Mutating a minibinder against polynucleotide kinase

The target's lone tryptophan sits with a tyrosine and a phenylalanine in an aromatic patch of polynucleotide kinase. A 63-residue minibinder lays its helix across this patch and pairs its first strand with a target strand. All structures and binding outcomes here are computed predictions, not laboratory measurements.

Target: MKIATWDIDGVIFLGEDLPGCTPRPNDFIITGRSFEEADETLEMLHERGIHNRVFFNPIPFHKKTRESSGIHKANTIIYLLRNGYDVVYHFEDDPIQEEIIEKMVPEIKVIRINHKNEIELENVRQGER

Starting binder: MKKKQKIKIEVIAPSIDEEDIEFVLESMTKGFEEFLDKHPNAELETTFDFKGKELTFIYKKEV

Computed backbone of the complex, before any changes:
Amino acid sequence: MKIATWDIDGVIFLGEDLPGCTPRPNDFIITGRSFEEADETLEMLHERGIHNRVFFNPIPFHKKTRESSGIHKANTIIYLLRNGYDVVYHFEDDPIQEEIIEKMVPEIKVIRINHKNEIELENVRQGER
Amino acid sequence: MKKKQKIKIEVIAPSIDEEDIEFVLESMTKGFEEFLDKHPNAELETTFDFKGKELTFIYKKEV
């Protein structure tokens, strides 16, 4: 069975009351959020009816970077592949982390999500409408 | 009174297998019905770009 992995921030959670993506029940969630954030994060996911297994970043909140988060996600995907899961897709919003995952795990396809509301508007990149 | 909100979602992928397109779209839009139940005056517009082919879906409740 083809499996996907999903980032949380910018993919499942878009802020406010916006409709984010919803993983299929058999997919995994891989997040740059640390274990310090686990209880709050799981509560928010459960409020959305999302009960997928979540792989939290072992690096503490104040030490992580975009690069270390990307490495954590790539390592988790490698672990899943080694354990016989047919991971084909990873959904991600961060182009830095996308690049890292693609380099470390070239056998999967990274799908990058880009929401205009998160970017403030495409025509001016910033500013109001 | 109706207030329209427009949300554009871009899916940037080098390729998605043809057999997987339905699951990707479903995963991206599953929450739209729940969102509209909570915000019956809203309108969602979603654009998906698959290798230069754009697909646009509009989700709204008729009242």

Residues belong to the binder unless marked as the target's. Each trial mutates the working design, the best so far, and only improvements carry forward.

Trial 1. How do V11P and L44H affect binding strength?

Result: Predicted strength falls sharply. V11 in the first strand rested on target I113, while L44 in the second had no steady partner. The variant cannot be placed reliably. Proline lacks a backbone NH and may disrupt the strand, though the histidine could also contribute.

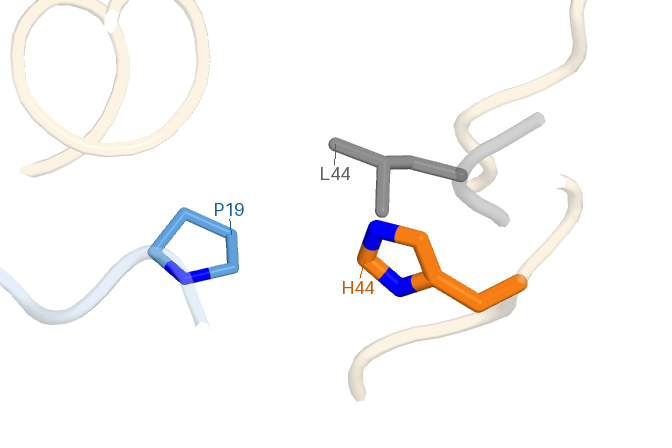
L44H near target P19, overlaid on the earlier pose, with the old side chain gray, the new orange and target residues blue. Throughout, dashed lines are the polar contacts of just the one model drawn; the description keeps to bonds found in a majority of the models.

Trial 2. Do I16E, F23M and K38R weaken the interaction?

Result: No, the modelled interaction tightens, and all three are kept. Loop residue 16 leaves target I111. On the helix, M23 retains target R24, Y89 and F91 but loses target W6, and R38 approaches the like-charged target R48. These changes do not explain the gain, though a new salt bridge from K8 to target E118 may help.

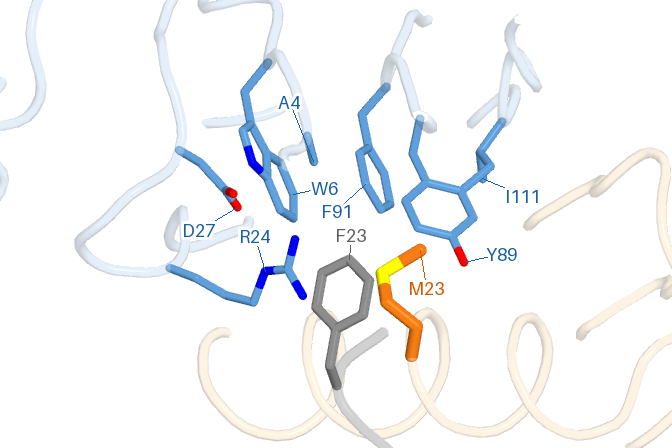
F23M among target W6, R24, Y89 and F91.

Trial 3. What is the binding outcome of K2I and V11I?

Result: Greatly impaired binding is predicted. In the first strand, I2 keeps its backbone bond to target E122 and adds contact with target V124, while residue 11 still only grazes the target. The cost may lie elsewhere, as K8 loses its salt bridge and M28 leaves target I113.

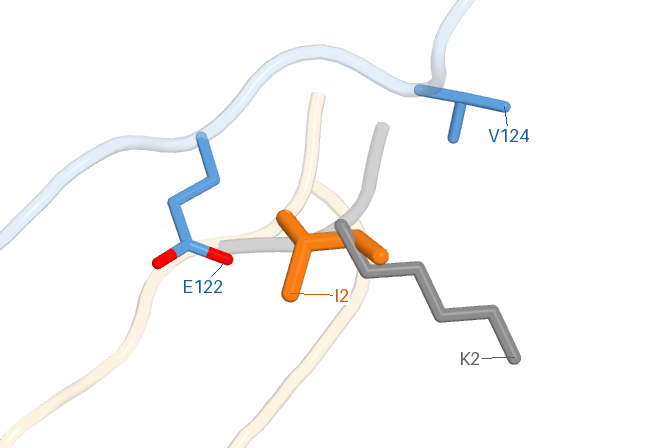
K2I beside target E122 and V124.

Trial 4. Which way does binding move with K4R and E34D?

Result: Downward, in the prediction. Strand residue R4 adds a salt bridge to target E122, and helix residue 34 keeps its hydrogen bond to target T22. The loss of links from K8 to target E118 and from E10 to target N114 may outweigh the new bridge.

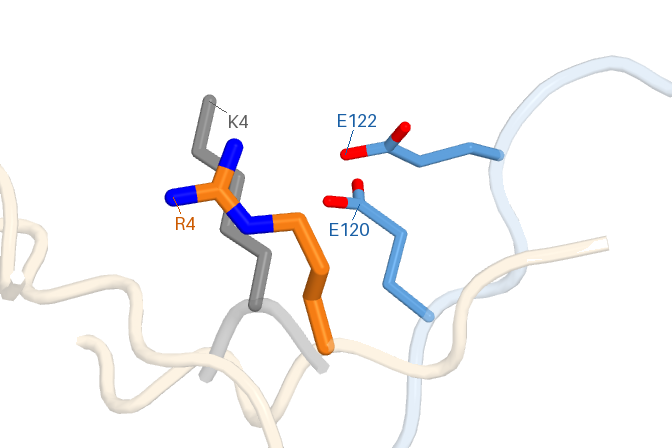
K4R beside target E120 and E122.

Trial 5. Is the variant with I7M, K30H and F35D a stronger binder?

Result: No, it is predicted to be far weaker, with no dependable bound arrangement. Strand residue I7 and helix residue F35 both covered target L18 and P19, while K30 had no stable contact. Aspartate probably suits this greasy loop poorly, especially beside the acidic target D17, but its effect is not isolated.

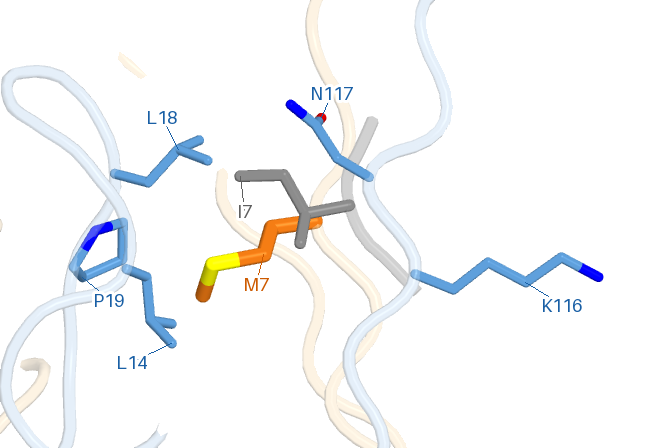
I7M near target L14, L18 and P19.

Trial 6. True or false: R38K, H39N and T46I make a weaker binder.

Result: False; predicted binding barely shifts, and the working design stays. Residue 38 sheds its closeness to target R48, and loop residue 39 its faint touch on target D17. Residue 46, in the second strand, engages the target in neither form, so little seems to be at stake.

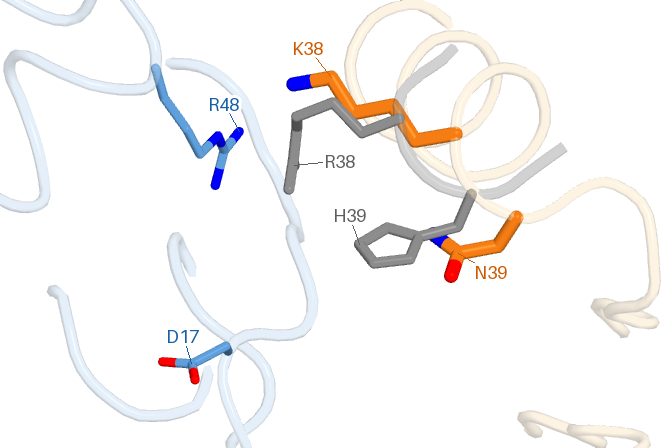
H39N and R38K near target D17 and R48.

Trial 7. What impact do E10L, P14M and E19F have on binding strength?

Result: Computed strength drops steeply. L10 loses both backbone and side-chain hydrogen bonding to target N114, and loop residue 14 leaves target K109. Helix residue 19 trades a salt bridge with target K2 for contact with target Y89. The added hydrophobic bulk apparently cannot replace these polar links.

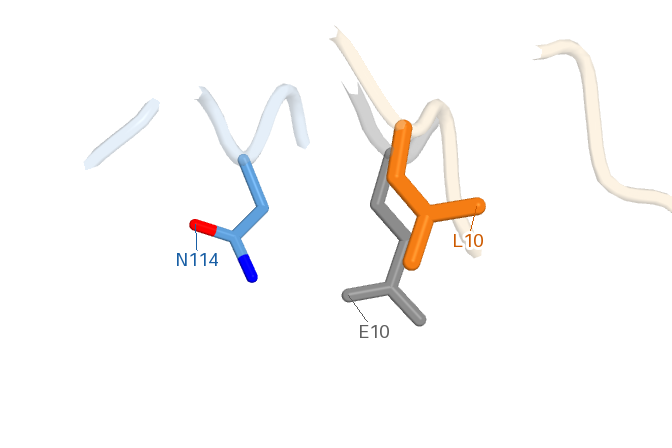
E10L beside target N114.

Trial 8. Do K6P and S27N weaken the interaction?

Result: Yes, severely in the model, which finds no convincing complex. K6 paired its backbone with target E118, a pairing proline is likely to disturb. Helix residue S27 lay against target W6, where the larger asparagine may fit badly. Either could be responsible.

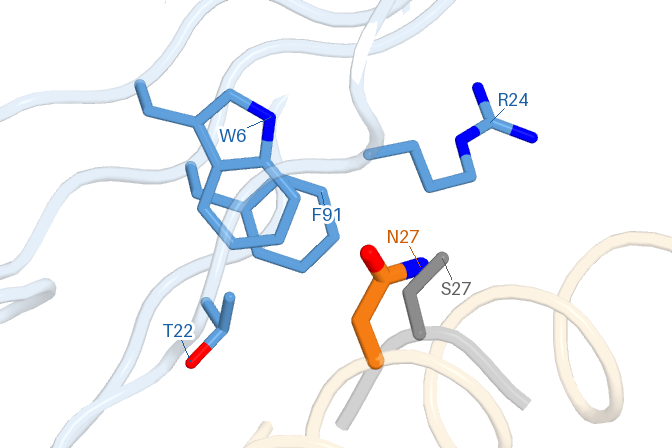
S27N among target W6, T22, R24 and F91.

Trial 9. How would you characterise binding after K6R and F35V?

Result: Predicted binding improves, and both join the working design. R6 preserves the backbone bond to target E118. The smaller V35 still covers target L18 and P19 but releases target D17. Salt bridges form from R38 to target D17 and from E34 to target R48, perhaps because the helix settles better without the ring.

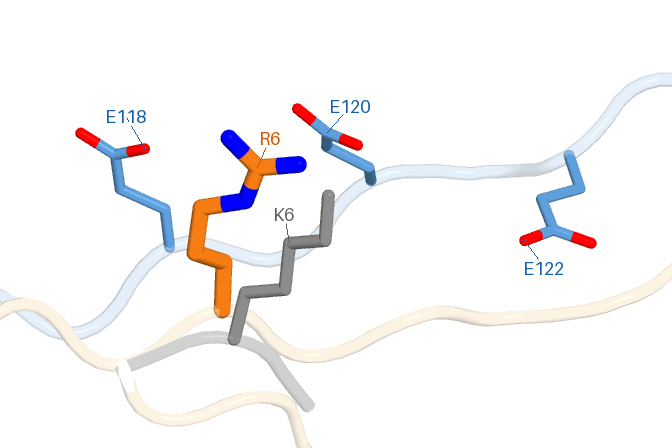
K6R near target E118, E120 and E122.

Trial 10. In which direction do V24K, E34D and R38Y move binding?

Result: Far downward, by prediction, leaving the binder's placement uncertain. All three lie on the helix. V24K puts a charge where valine met the hydrophobic target I111, E34D shortens the side chain that reached target R48, and R38Y removes the charge paired with target D17. Each is a plausible cost.

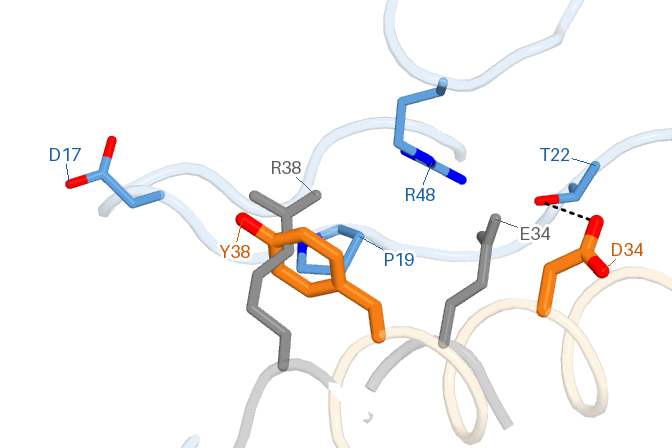
R38Y and E34D near target D17, P19, T22 and R48.

Trial 11. Do E19D and S27K give a stronger binder?

Result: No, a much weaker one is expected, and no reliable fit emerges. The shorter D19 may struggle to keep the salt bridge to target K2, and a long, charged lysine may crowd target W6 where serine fitted.

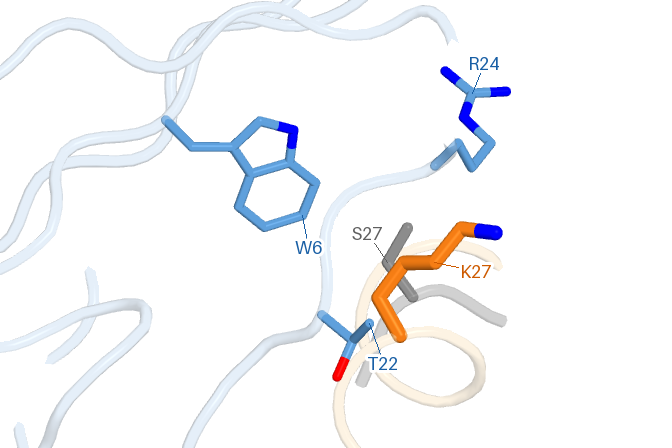
S27K near target W6, T22 and R24.

Trial 12. True or false: A13N, M23F and S27A weaken the binder.

Result: True, it is modelled as far weaker. Loop residue 13 slips from resting on target I111 to brushing it, and P14 leaves target K109. Yet F23 reaches target A4 and W6, and A27 adds a backbone bond to target T22. A polar asparagine may unsettle the loop by more than the helix gains.

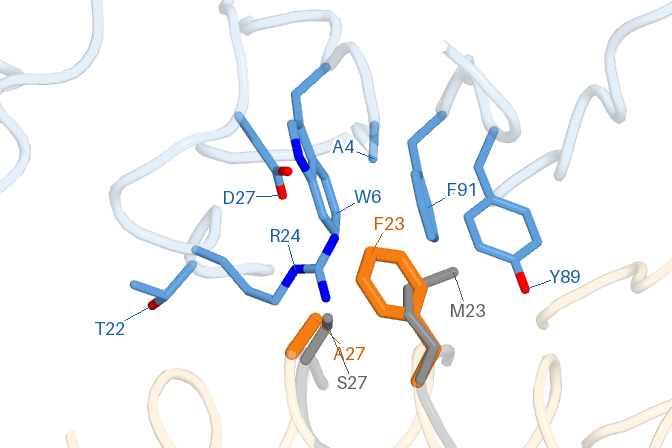
M23F and S27A among target W6, T22, Y89 and F91.

Trial 13. What do I7V and V35S do to binding strength?

Result: Predicted strength increases, and both are kept. V7 only skims target L18, while S35 exchanges packing on target L18 and P19 for a hydrogen bond to the backbone of target G20. Smaller side chains may let the helix reseat, since M28 now meets target F91 and F32 meets target C21.

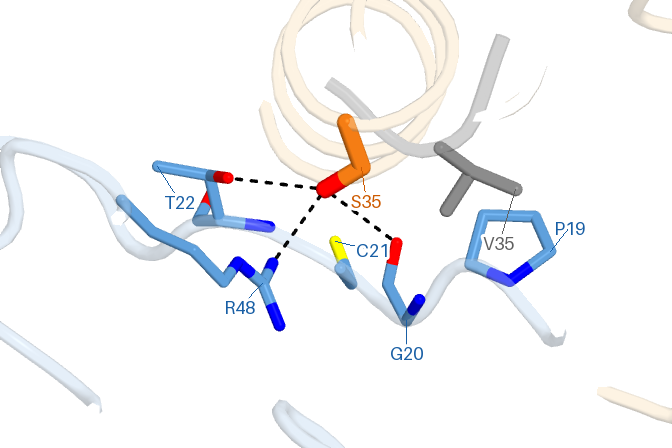
V35S near target P19, G20 and C21, with the old binder overlaid on the new pose.

Trial 14. Do S35F and R38N loosen the interaction?

Result: Yes, the computed interaction weakens greatly. F35 regains target L18 and P19 but forfeits the bond to target G20. The shorter N38 loses arginine's contacts with target E47 and R48. Lost reach at 38 and renewed bulk at 35 may both matter.

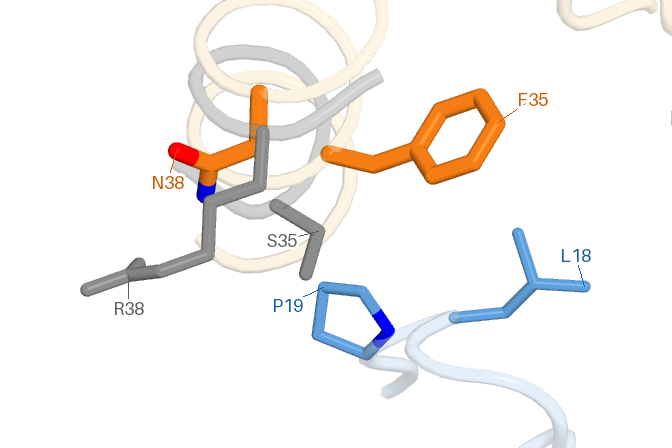
S35F and R38N near target L18 and P19, with the old binder overlaid on the new pose.

Trial 15. What binding outcome follows K4M and E10A?

Result: Predicted binding is heavily impaired. M4 gains a backbone bond to target E120 and contact with target E122. A10 keeps its backbone bond to target N114 but loses the side-chain one, and I12 unpairs from target R112. Weaker pairing at this end of the strand may contribute, but the contacts leave the cause uncertain.

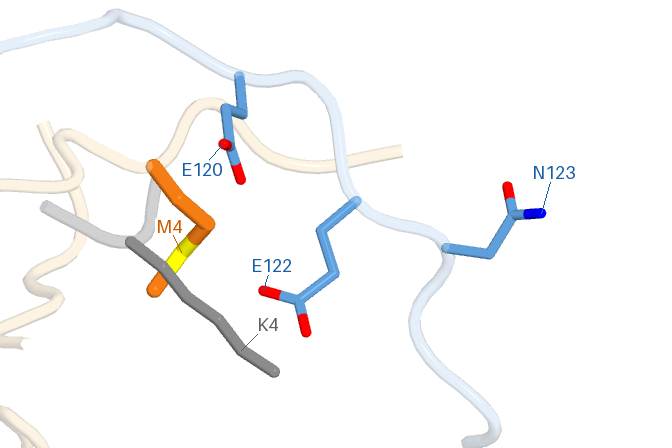
K4M beside target E120, E122 and N123.

Trial 16. Where does binding go with I9V and E34W?

Result: Upward, in the prediction, and both are kept. Strand residue 9 touches the target only lightly either way. Residue 34 moves from target T22 to target E47 and R48, whose long side chains may offer the broad ring a resting surface. K4 gains a salt bridge to target E122. E10 and I12 lose the same bonds as in trial 15, so those bonds appear dispensable here.

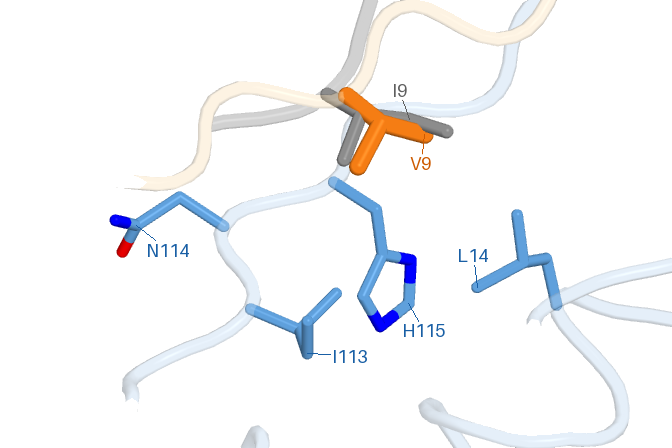
I9V among target L14, I113, N114 and H115.

This last working design is the best overall, predicted to bind far better than the start. It carries K6R, I7V, I9V, I16E, F23M, E34W, F35S and K38R.

Final binder: MKKKQRVKVEVIAPSEDEEDIEMVLESMTKGFEWSLDRHPNAELETTFDFKGKELTFIYKKEV

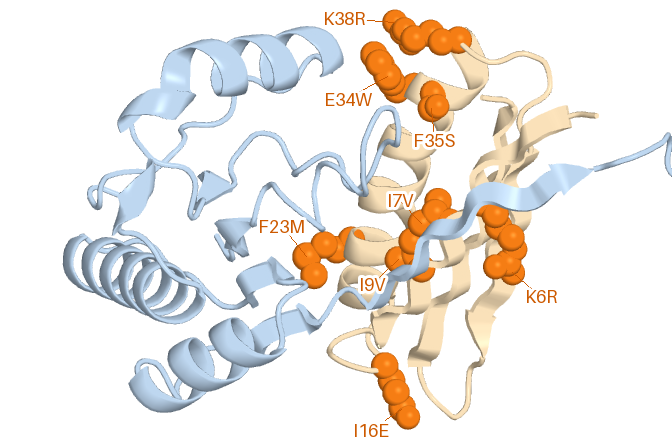
The final complex, with the target pale blue, the binder pale orange and the changed side chains as orange spheres.

Because mutations came in groups, preferences at single positions are inferences. The predictions favor a first strand whose residues 2, 4, 6, 8 and 10 pair backbones with target E122, E120, E118, K116 and N114. They favor lysine at 4 and arginine at 6 facing the target's glutamates, glutamate retained at 10, and compact valines at 7, 9 and 11.

On the helix, they favor D20 bonding to target Y89, hydrophobic M23, V24 and M28 over target F91 and I113, and serine at 27 against target W6. Further along, they favor tryptophan at 34, a small uncharged residue at 35 and arginine at 38. They disfavor proline in the pairing strand, charge at 24 or 35, and replacing S27. Extra contacts alone are no assurance that predicted binding will improve.